Editing a nanobody against a sigma factor

The target is a Sphingobacteriaceae RNA polymerase sigma-24 subunit of the ECF subfamily, or possibly one domain of it. The site is mostly helical and mixes hydrophobic side chains with polar and charged ones. Every structure and binding effect described here is computed, with none measured.

Target sequence: MHTQMSDAELIELLRQDDQAAMREIFERYWKKLFSVALNRLAVPEQAEECVLDVLISVWERRNNLSLKHTLATYLAVAVKYRAIRILAKEYQKGLQNTVELKAYELYGYDVSSVDEYILEKELMETLETAVKQLPEKCRLIYRMSSEQGMSYKEIAKKLNLSEKTVQAHLTKATKTLRSDLGKQYPTFLISVVITSLHHLS

Starting nanobody: QVKLEESGGGLVQAGGSLRLSCAASGRTSGFAEMGWFRQTPGKERELVAAIGWFNGKTHYADSVKGRFTISRDNAKSTVYLQMNSLKPEDTAVYYCAAETLISGRYYWGPGTQVTVSS

Folding the sequences together gives this model.
């Protein structure tokens, strides 16, 4: 029974080709990651595929996976980044079918040509550094929203704050992260990775 | 949407061999395990063999160990059951099944008849 194991223990079992550890990781994170993906893609089938691809990639990379932060953070960022790739492809298709938009000018570069592995690693490291520099309350609220998929109402209840106060902290955190990441990354990528739009289920 | 389709069933004399195939179409990326079940009239379906989609690890019912071999071809999204040294007791409808990573989601094929004459 793997349900009592830490994420670190489960990852080690994956390295021993333990398929049950893969199922436990999926069970822990599926619902939250699906919510994160659906929030961005709006199409349930695309969101399901996005999350499955991310979770399957953990299996594929199990021998080379070096986490500098929690598995939850890694998975949430990976889902957001994968959603970026899906949206970029759909936007480029729309551009080919619609003559008036200057997609290249809007985004600053062709995201389809970026090395996905290197970009994911660099973006995750940069994002984590910026998150660690956030004021403590902003950081906590950001992680609860972004990594755990919690709504403003759930965060407010857990921290005994108003929803307006939670929203203010998230707005401040997002603004700070955009400023920090904007020095290195296009606004489009920053928006998808750090922005968590609250969706009513 | 996932669809499973079995083939290779039929009539064979005791001691003979058959090879069942199960082709999966649609989105197979969420599979955790595939396998074969069999059912005789008036009895519940029983596991015959299973193979892990990620690690390729196999499991067999005691009644078929040493005689049946399950294998997979991930490129074709297909699972095979090689059945050797067949006995009249192996007569049943054989069903392909896939269990996904999503708890409680299972896909079943329509089944293929295997009949072993004495």

Numbering runs sequentially along each chain and follows no antibody scheme. Initially, the binder's CDR1 reaches target Gln19 and Glu49, CDR2 meets target Asp17, Gln19, Ile56 and Trp59, and CDR3 engages target Arg23, Phe26, Trp30 and Glu48. Each variant edits the best binder so far, the incumbent, and is compared with it.

Q: What comes of p.Thr58Ala + p.Leu101Ile, in CDR2 and CDR3?

A: The calculation favors this variant, making it the incumbent. Binder Leu101 rests only against target Phe26, whereas Ile101 also reaches Met22 and Arg23, suggesting that its branching fits better. Binder position 58 has no lasting contact either way, though its contribution is not isolated. Salt bridges from binder Arg27 to target Glu49 and binder Arg105 to target Glu48 disappear.

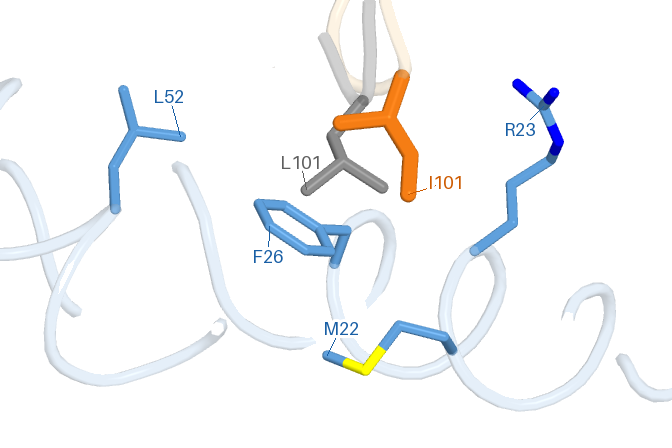
The p.Leu101Ile edit, old side chain gray and new orange, with target Met22, Arg23 and Phe26 in blue. Here and below, any dashes link polar atoms that lie close in one sampled model; the discussion ignores those that don't recur across predictions.

Q: How does p.Arg27Thr fare in CDR1?

A: It is disfavored. In the incumbent, binder Arg27 forms a salt bridge with target Glu48, which the short, neutral threonine only grazes. The lost charge pairing probably explains the cost.

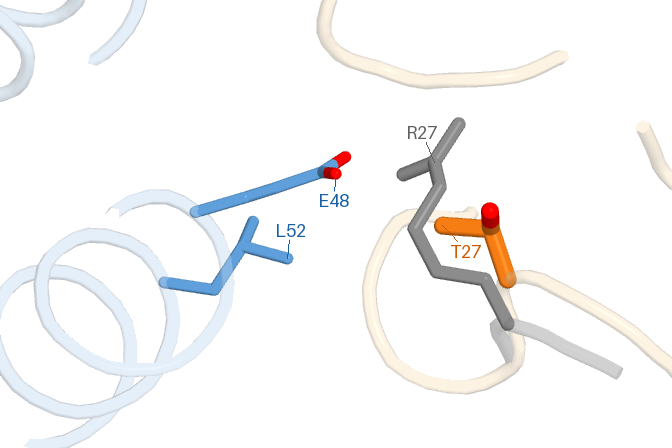
The p.Arg27Thr edit with target Glu48 and Leu52.

Q: What about p.Arg27Asn + p.Asn55His, in CDR1 and CDR2?

A: The calculation strongly disfavors the pair and cannot place the binder reliably, so the new contacts are unknown. The edits replace both the arginine paired with target Glu48 and an asparagine that hydrogen-bonds to target Asp17 and Gln19 while lying against Trp59.

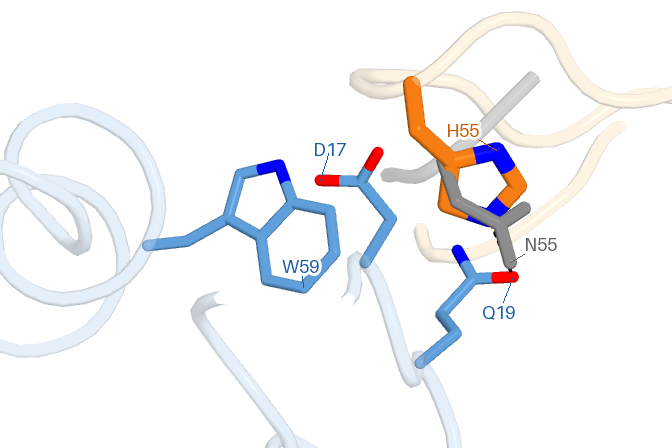
The p.Asn55His edit with target Asp17, Gln19 and Trp59.

Q: What does p.Ser29Arg do in CDR1?

A: This edit is favored and carried forward. Serine merely brushes target Leu52 and Ile56, while the long, positive arginine forms a salt bridge with target Asp53, plausibly suiting this acidic stretch of helix.

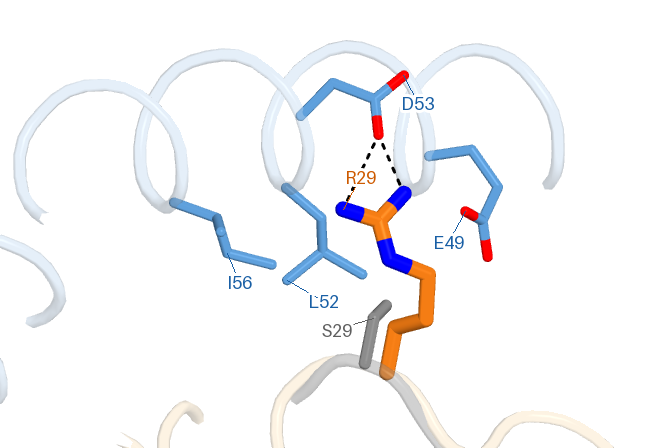
The p.Ser29Arg edit with target Glu49, Leu52, Asp53 and Ile56.

Q: How does p.Arg27Leu + p.Phe54Tyr, in CDR1 and CDR2, compare?

A: The variant is disfavored. Leucine lies against target Glu48, Glu49 and Leu52 but cannot keep arginine's salt bridge. Tyrosine retains phenylalanine's packing with target Met22, Ile56 and Trp59, yet loses that with Gln19 and a backbone hydrogen bond to Trp59. New CDR3 backbone bonds to target Arg23 apparently fail to compensate.

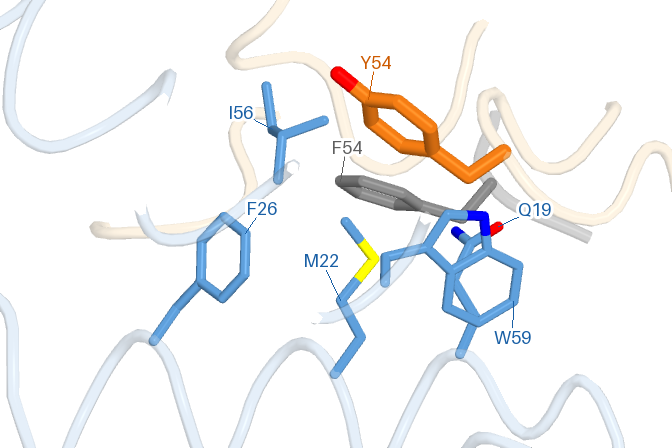
The p.Phe54Tyr edit with target Gln19, Met22, Ile56 and Trp59.

Q: And p.Phe54Trp + p.Lys57Tyr, both in CDR2?

A: These are strongly disfavored by the calculation. Tryptophan adds contact with target Phe26 but loses the backbone bond to Trp59, and tyrosine hydrogen-bonds to target Asp17 where lysine has no stable partner. The contacts do not explain so large a setback.

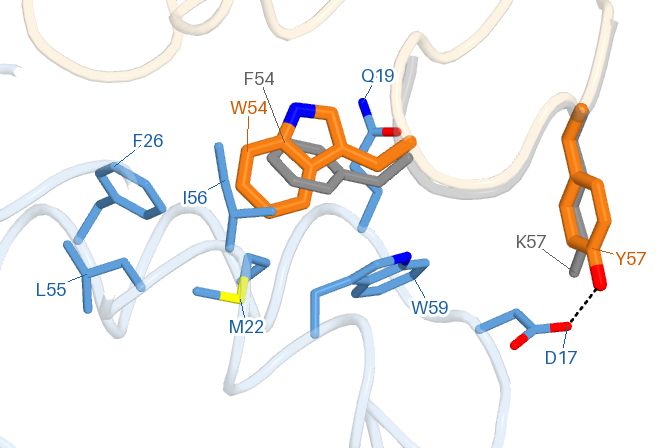
The p.Phe54Trp + p.Lys57Tyr edits with target Asp17, Gln19, Phe26 and Trp59.

Q: What follows from p.Arg27Lys + p.Phe54Val, in CDR1 and CDR2?

A: The pair is heavily disfavored, and no trustworthy arrangement of the complex emerges. Lysine preserves the charge, so one suspect is removing the ring that covers target Met22, Ile56 and Trp59, but neither edit is tested alone.

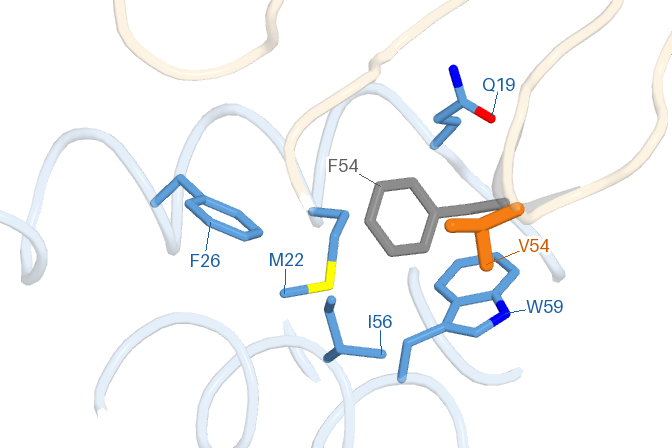
The p.Phe54Val edit, overlaid on the earlier design's pose, with target Met22, Ile56 and Trp59.

Q: What happens with p.Gly30Phe + p.Ala32Phe in CDR1?

A: The calculation favors the pair, and both join the incumbent. Where glycine scarcely reaches target Leu52, binder Phe30 covers target Trp30, Glu48 and Leu52. Binder Phe32 keeps alanine's backbone bond to target Gln19 and adds packing against Gln19, Ala20 and Arg23. CDR3 also gains backbone bonds to target Arg23, while binder Phe54 leaves target Ile56. The rings probably fill space that the small residues leave empty.

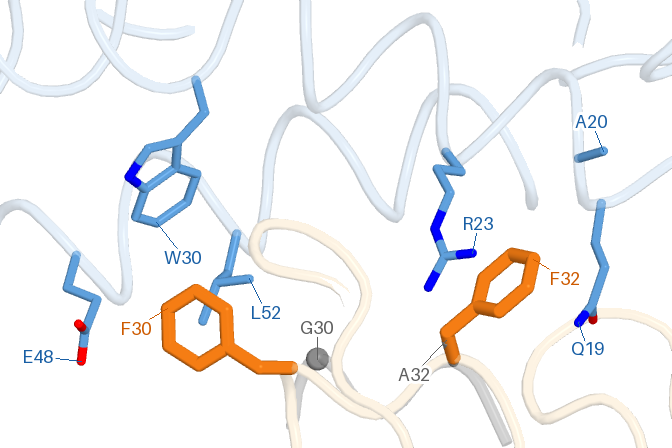
The p.Gly30Phe + p.Ala32Phe edits with target Gln19, Arg23, Trp30 and Leu52.

Q: Where does p.Phe31Ile + p.Thr100Leu, in CDR1 and CDR3, lead?

A: It is about level with the incumbent, which stays. Neither residue at binder position 31 holds the target, and position 100 bonds to target Arg23 through its backbone, which may explain the tolerance.

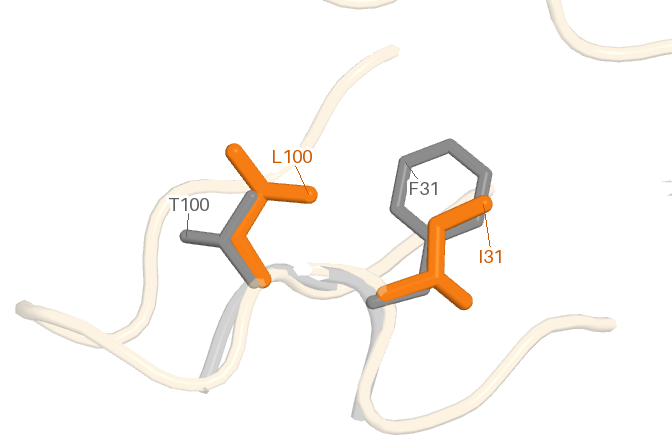
The p.Phe31Ile + p.Thr100Leu edits, with no target residue near enough to draw.

Q: How is p.Glu99Gln + p.Ile101Ser, in CDR3, judged?

A: It is strongly disfavored. Glutamine turns the salt bridge with target Arg23 into a hydrogen bond and packing. Serine keeps target Phe26 but gives up isoleucine's hold on Met22 and Arg23. Both the lost charge and the lost hydrophobic bulk may matter.

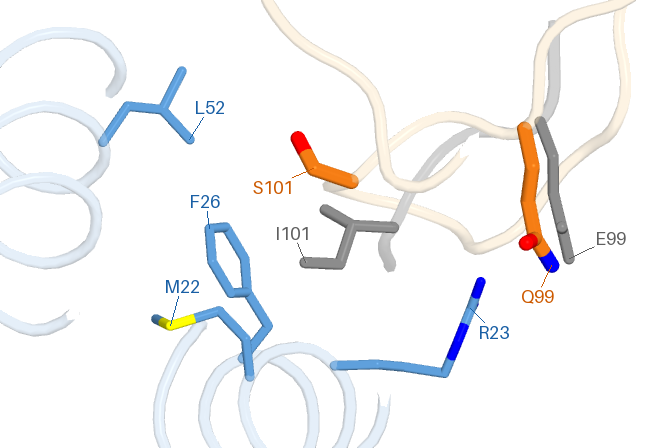
The p.Glu99Gln + p.Ile101Ser edits with target Met22, Arg23 and Phe26.

Q: What of p.Phe31Ile + p.Trp53Met + p.Tyr106Arg, one in each CDR?

A: The calculation disfavors the trio. Binder positions 31 and 106 lack persistent contacts before and after. The likelier cause is methionine, which loses tryptophan's backbone bond to target Gln19, as neighboring binder Phe54 slips off target Met22.

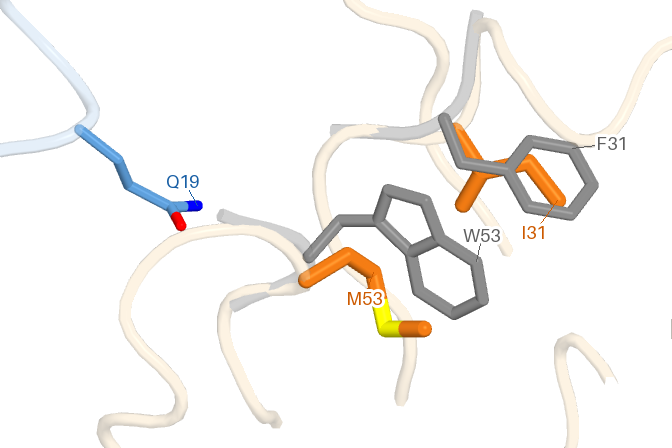
The p.Phe31Ile + p.Trp53Met edits with target Gln19.

Q: How does CDR3 take p.Ile101Tyr + p.Gly104Gln?

A: The variant is disfavored by a wide margin. Tyrosine keeps target Phe26 but trades Met22 and Arg23 for Trp30, Leu52 and a hydrogen bond to Glu48, perhaps because it cannot fit isoleucine's place. Binder position 104 only skims the target, at Arg23 before and Glu27 after.

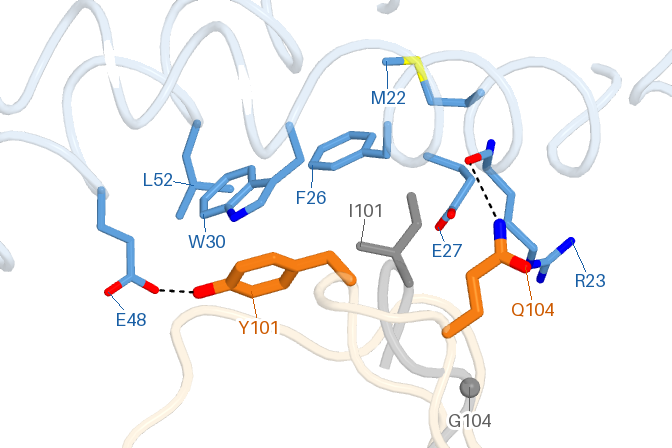
The p.Ile101Tyr + p.Gly104Gln edits with target Arg23, Phe26, Glu27 and Glu48.

Q: What results from p.Arg27Tyr + p.Phe32Trp + p.Trp53Thr, across CDR1 and CDR2?

A: This combination is disfavored. Tyrosine forfeits the salt bridge to target Glu48, and threonine the backbone bond to target Gln19. The larger ring at binder position 32 shifts its packing from target Gln19 and Ala20 toward Met22 and Phe26. Any of these could contribute.

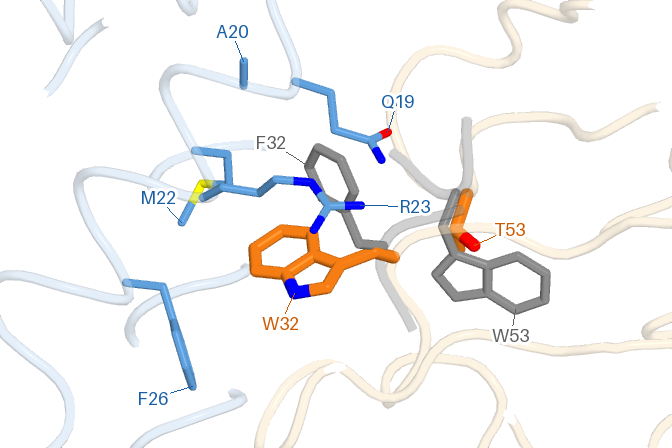
The p.Phe32Trp + p.Trp53Thr edits with target Gln19, Ala20, Met22 and Phe26.

Q: What if p.Arg29Ser restores the original CDR1 residue?

A: The calculation disfavors the reversal. Binder Arg29 now bridges to target Glu49 and Asp53 and leans on Leu52, while serine hardly reaches the helix. This supports the inference that a long, positive side chain suits the spot.

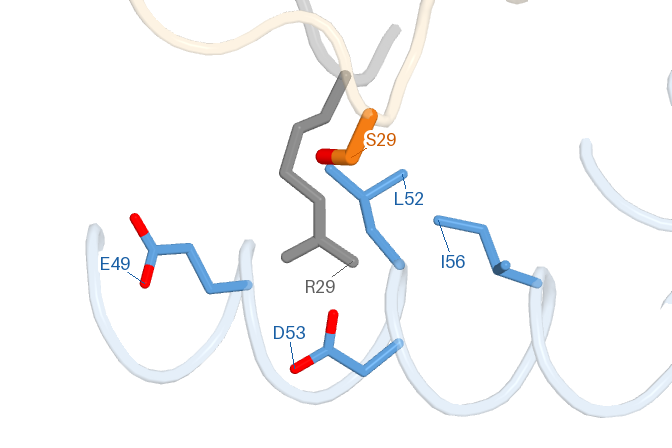
The p.Arg29Ser edit with target Glu49, Leu52 and Asp53.

Q: How does p.Gly52Asn + p.Glu99Gln, in CDR2 and CDR3, turn out?

A: It is strongly disfavored, with a placement too uncertain to read. Asparagine might crowd the spot where glycine skirts target Gln19, and glutamine removes the charge that pairs with target Arg23.

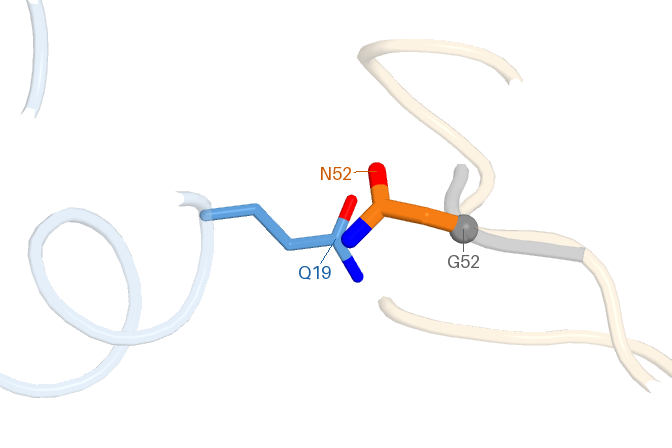
The p.Gly52Asn edit, overlaid on the earlier design's pose, with target Gln19.

Q: And p.Phe54Ile + p.Thr100Ile, in the same loops?

A: The calculation heavily disfavors them. Binder Ile54 keeps phenylalanine's partners, target Gln19, Met22 and Trp59, but binder Trp53 loses its bond to target Gln19 and binder Asn55 its packing against target Asp17. Binder position 100 loses its backbone bond to target Arg23. Either loop may be sitting less well.

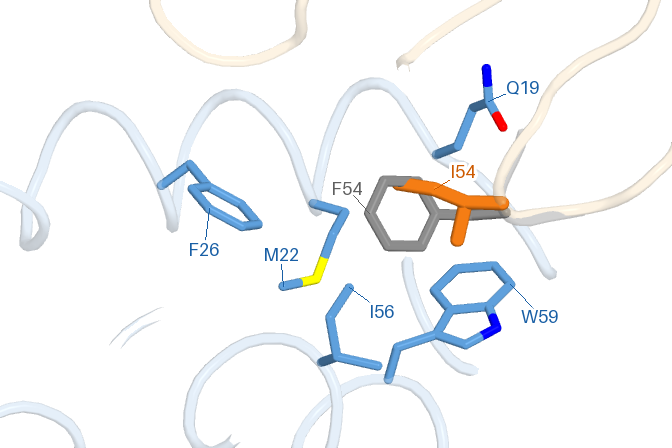
The p.Phe54Ile edit with target Gln19, Met22 and Trp59.

Q: What does p.Phe32Leu + p.Ile101Phe do in CDR1 and CDR3?

A: This exchange is strongly disfavored. Leucine no longer reaches target Ala20. Phenylalanine keeps isoleucine's packing partners but loses the backbone bond to target Arg23, and binder Ile102 comes away from target Phe26 and Trp30, possibly through crowding.

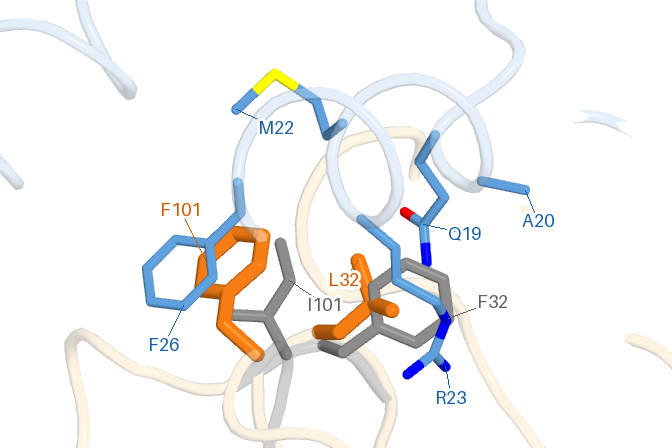
The p.Phe32Leu + p.Ile101Phe edits with target Ala20, Met22, Arg23 and Phe26.

Q: How does p.Phe32Tyr + p.Thr100Leu + p.Tyr106Arg fare, across CDR1 and CDR3?

A: Favored by the calculation, it becomes the incumbent. Binder Tyr32 preserves phenylalanine's contacts and adds a hydrogen bond to the backbone of target Ala20. Binder Leu100 keeps the backbone bond to target Arg23, and position 106 still has no regular partner. The new hydroxyl is a plausible cause, though no variant isolates it.

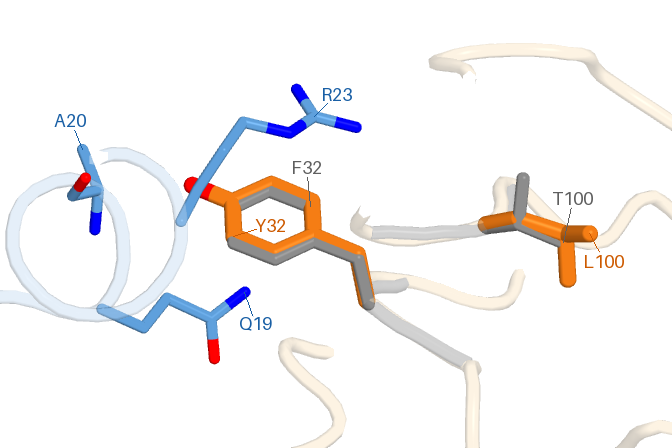
The p.Phe32Tyr + p.Thr100Leu edits with target Gln19, Ala20 and Arg23.

This incumbent is the best design overall, strongly favored over the start and with a confidently predicted interface. It carries p.Ser29Arg + p.Gly30Phe + p.Ala32Tyr + p.Thr58Ala + p.Thr100Leu + p.Leu101Ile + p.Tyr106Arg.

Final nanobody: QVKLEESGGGLVQAGGSLRLSCAASGRTRFFYEMGWFRQTPGKERELVAAIGWFNGKAHYADSVKGRFTISRDNAKSTVYLQMNSLKPEDTAVYYCAAELIISGRRYWGPGTQVTVSS

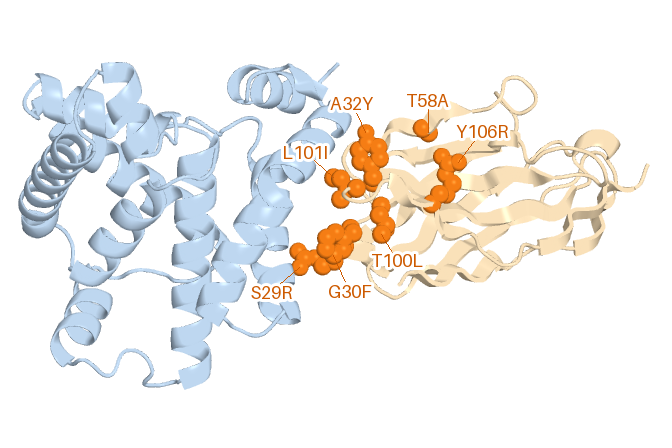
The final complex, target pale blue and binder pale orange, with side chains that differ from the start as orange spheres.

Against this target, the predictions favor arginines at binder positions 27 and 29, facing target Glu48, Glu49 and Asp53, and single edits support both. The other preferences rest on combined edits. In CDR1 they point to rings: binder Phe30 against target Trp30 and Leu52, and binder Tyr32 over target Gln19, Ala20 and Arg23. In CDR2 they favor keeping binder Gly52, Trp53, Phe54 and Asn55 around target Gln19. In CDR3 they favor acidic binder Glu99 opposite target Arg23, with isoleucines at 101 and 102 covering target Met22, Phe26 and Trp30.

The predictions argue against removing those charges or replacing binder Phe54 or Ile101 with larger or smaller side chains. Added bulk appears most useful where it fills a gap while sparing existing salt bridges and backbone hydrogen bonds.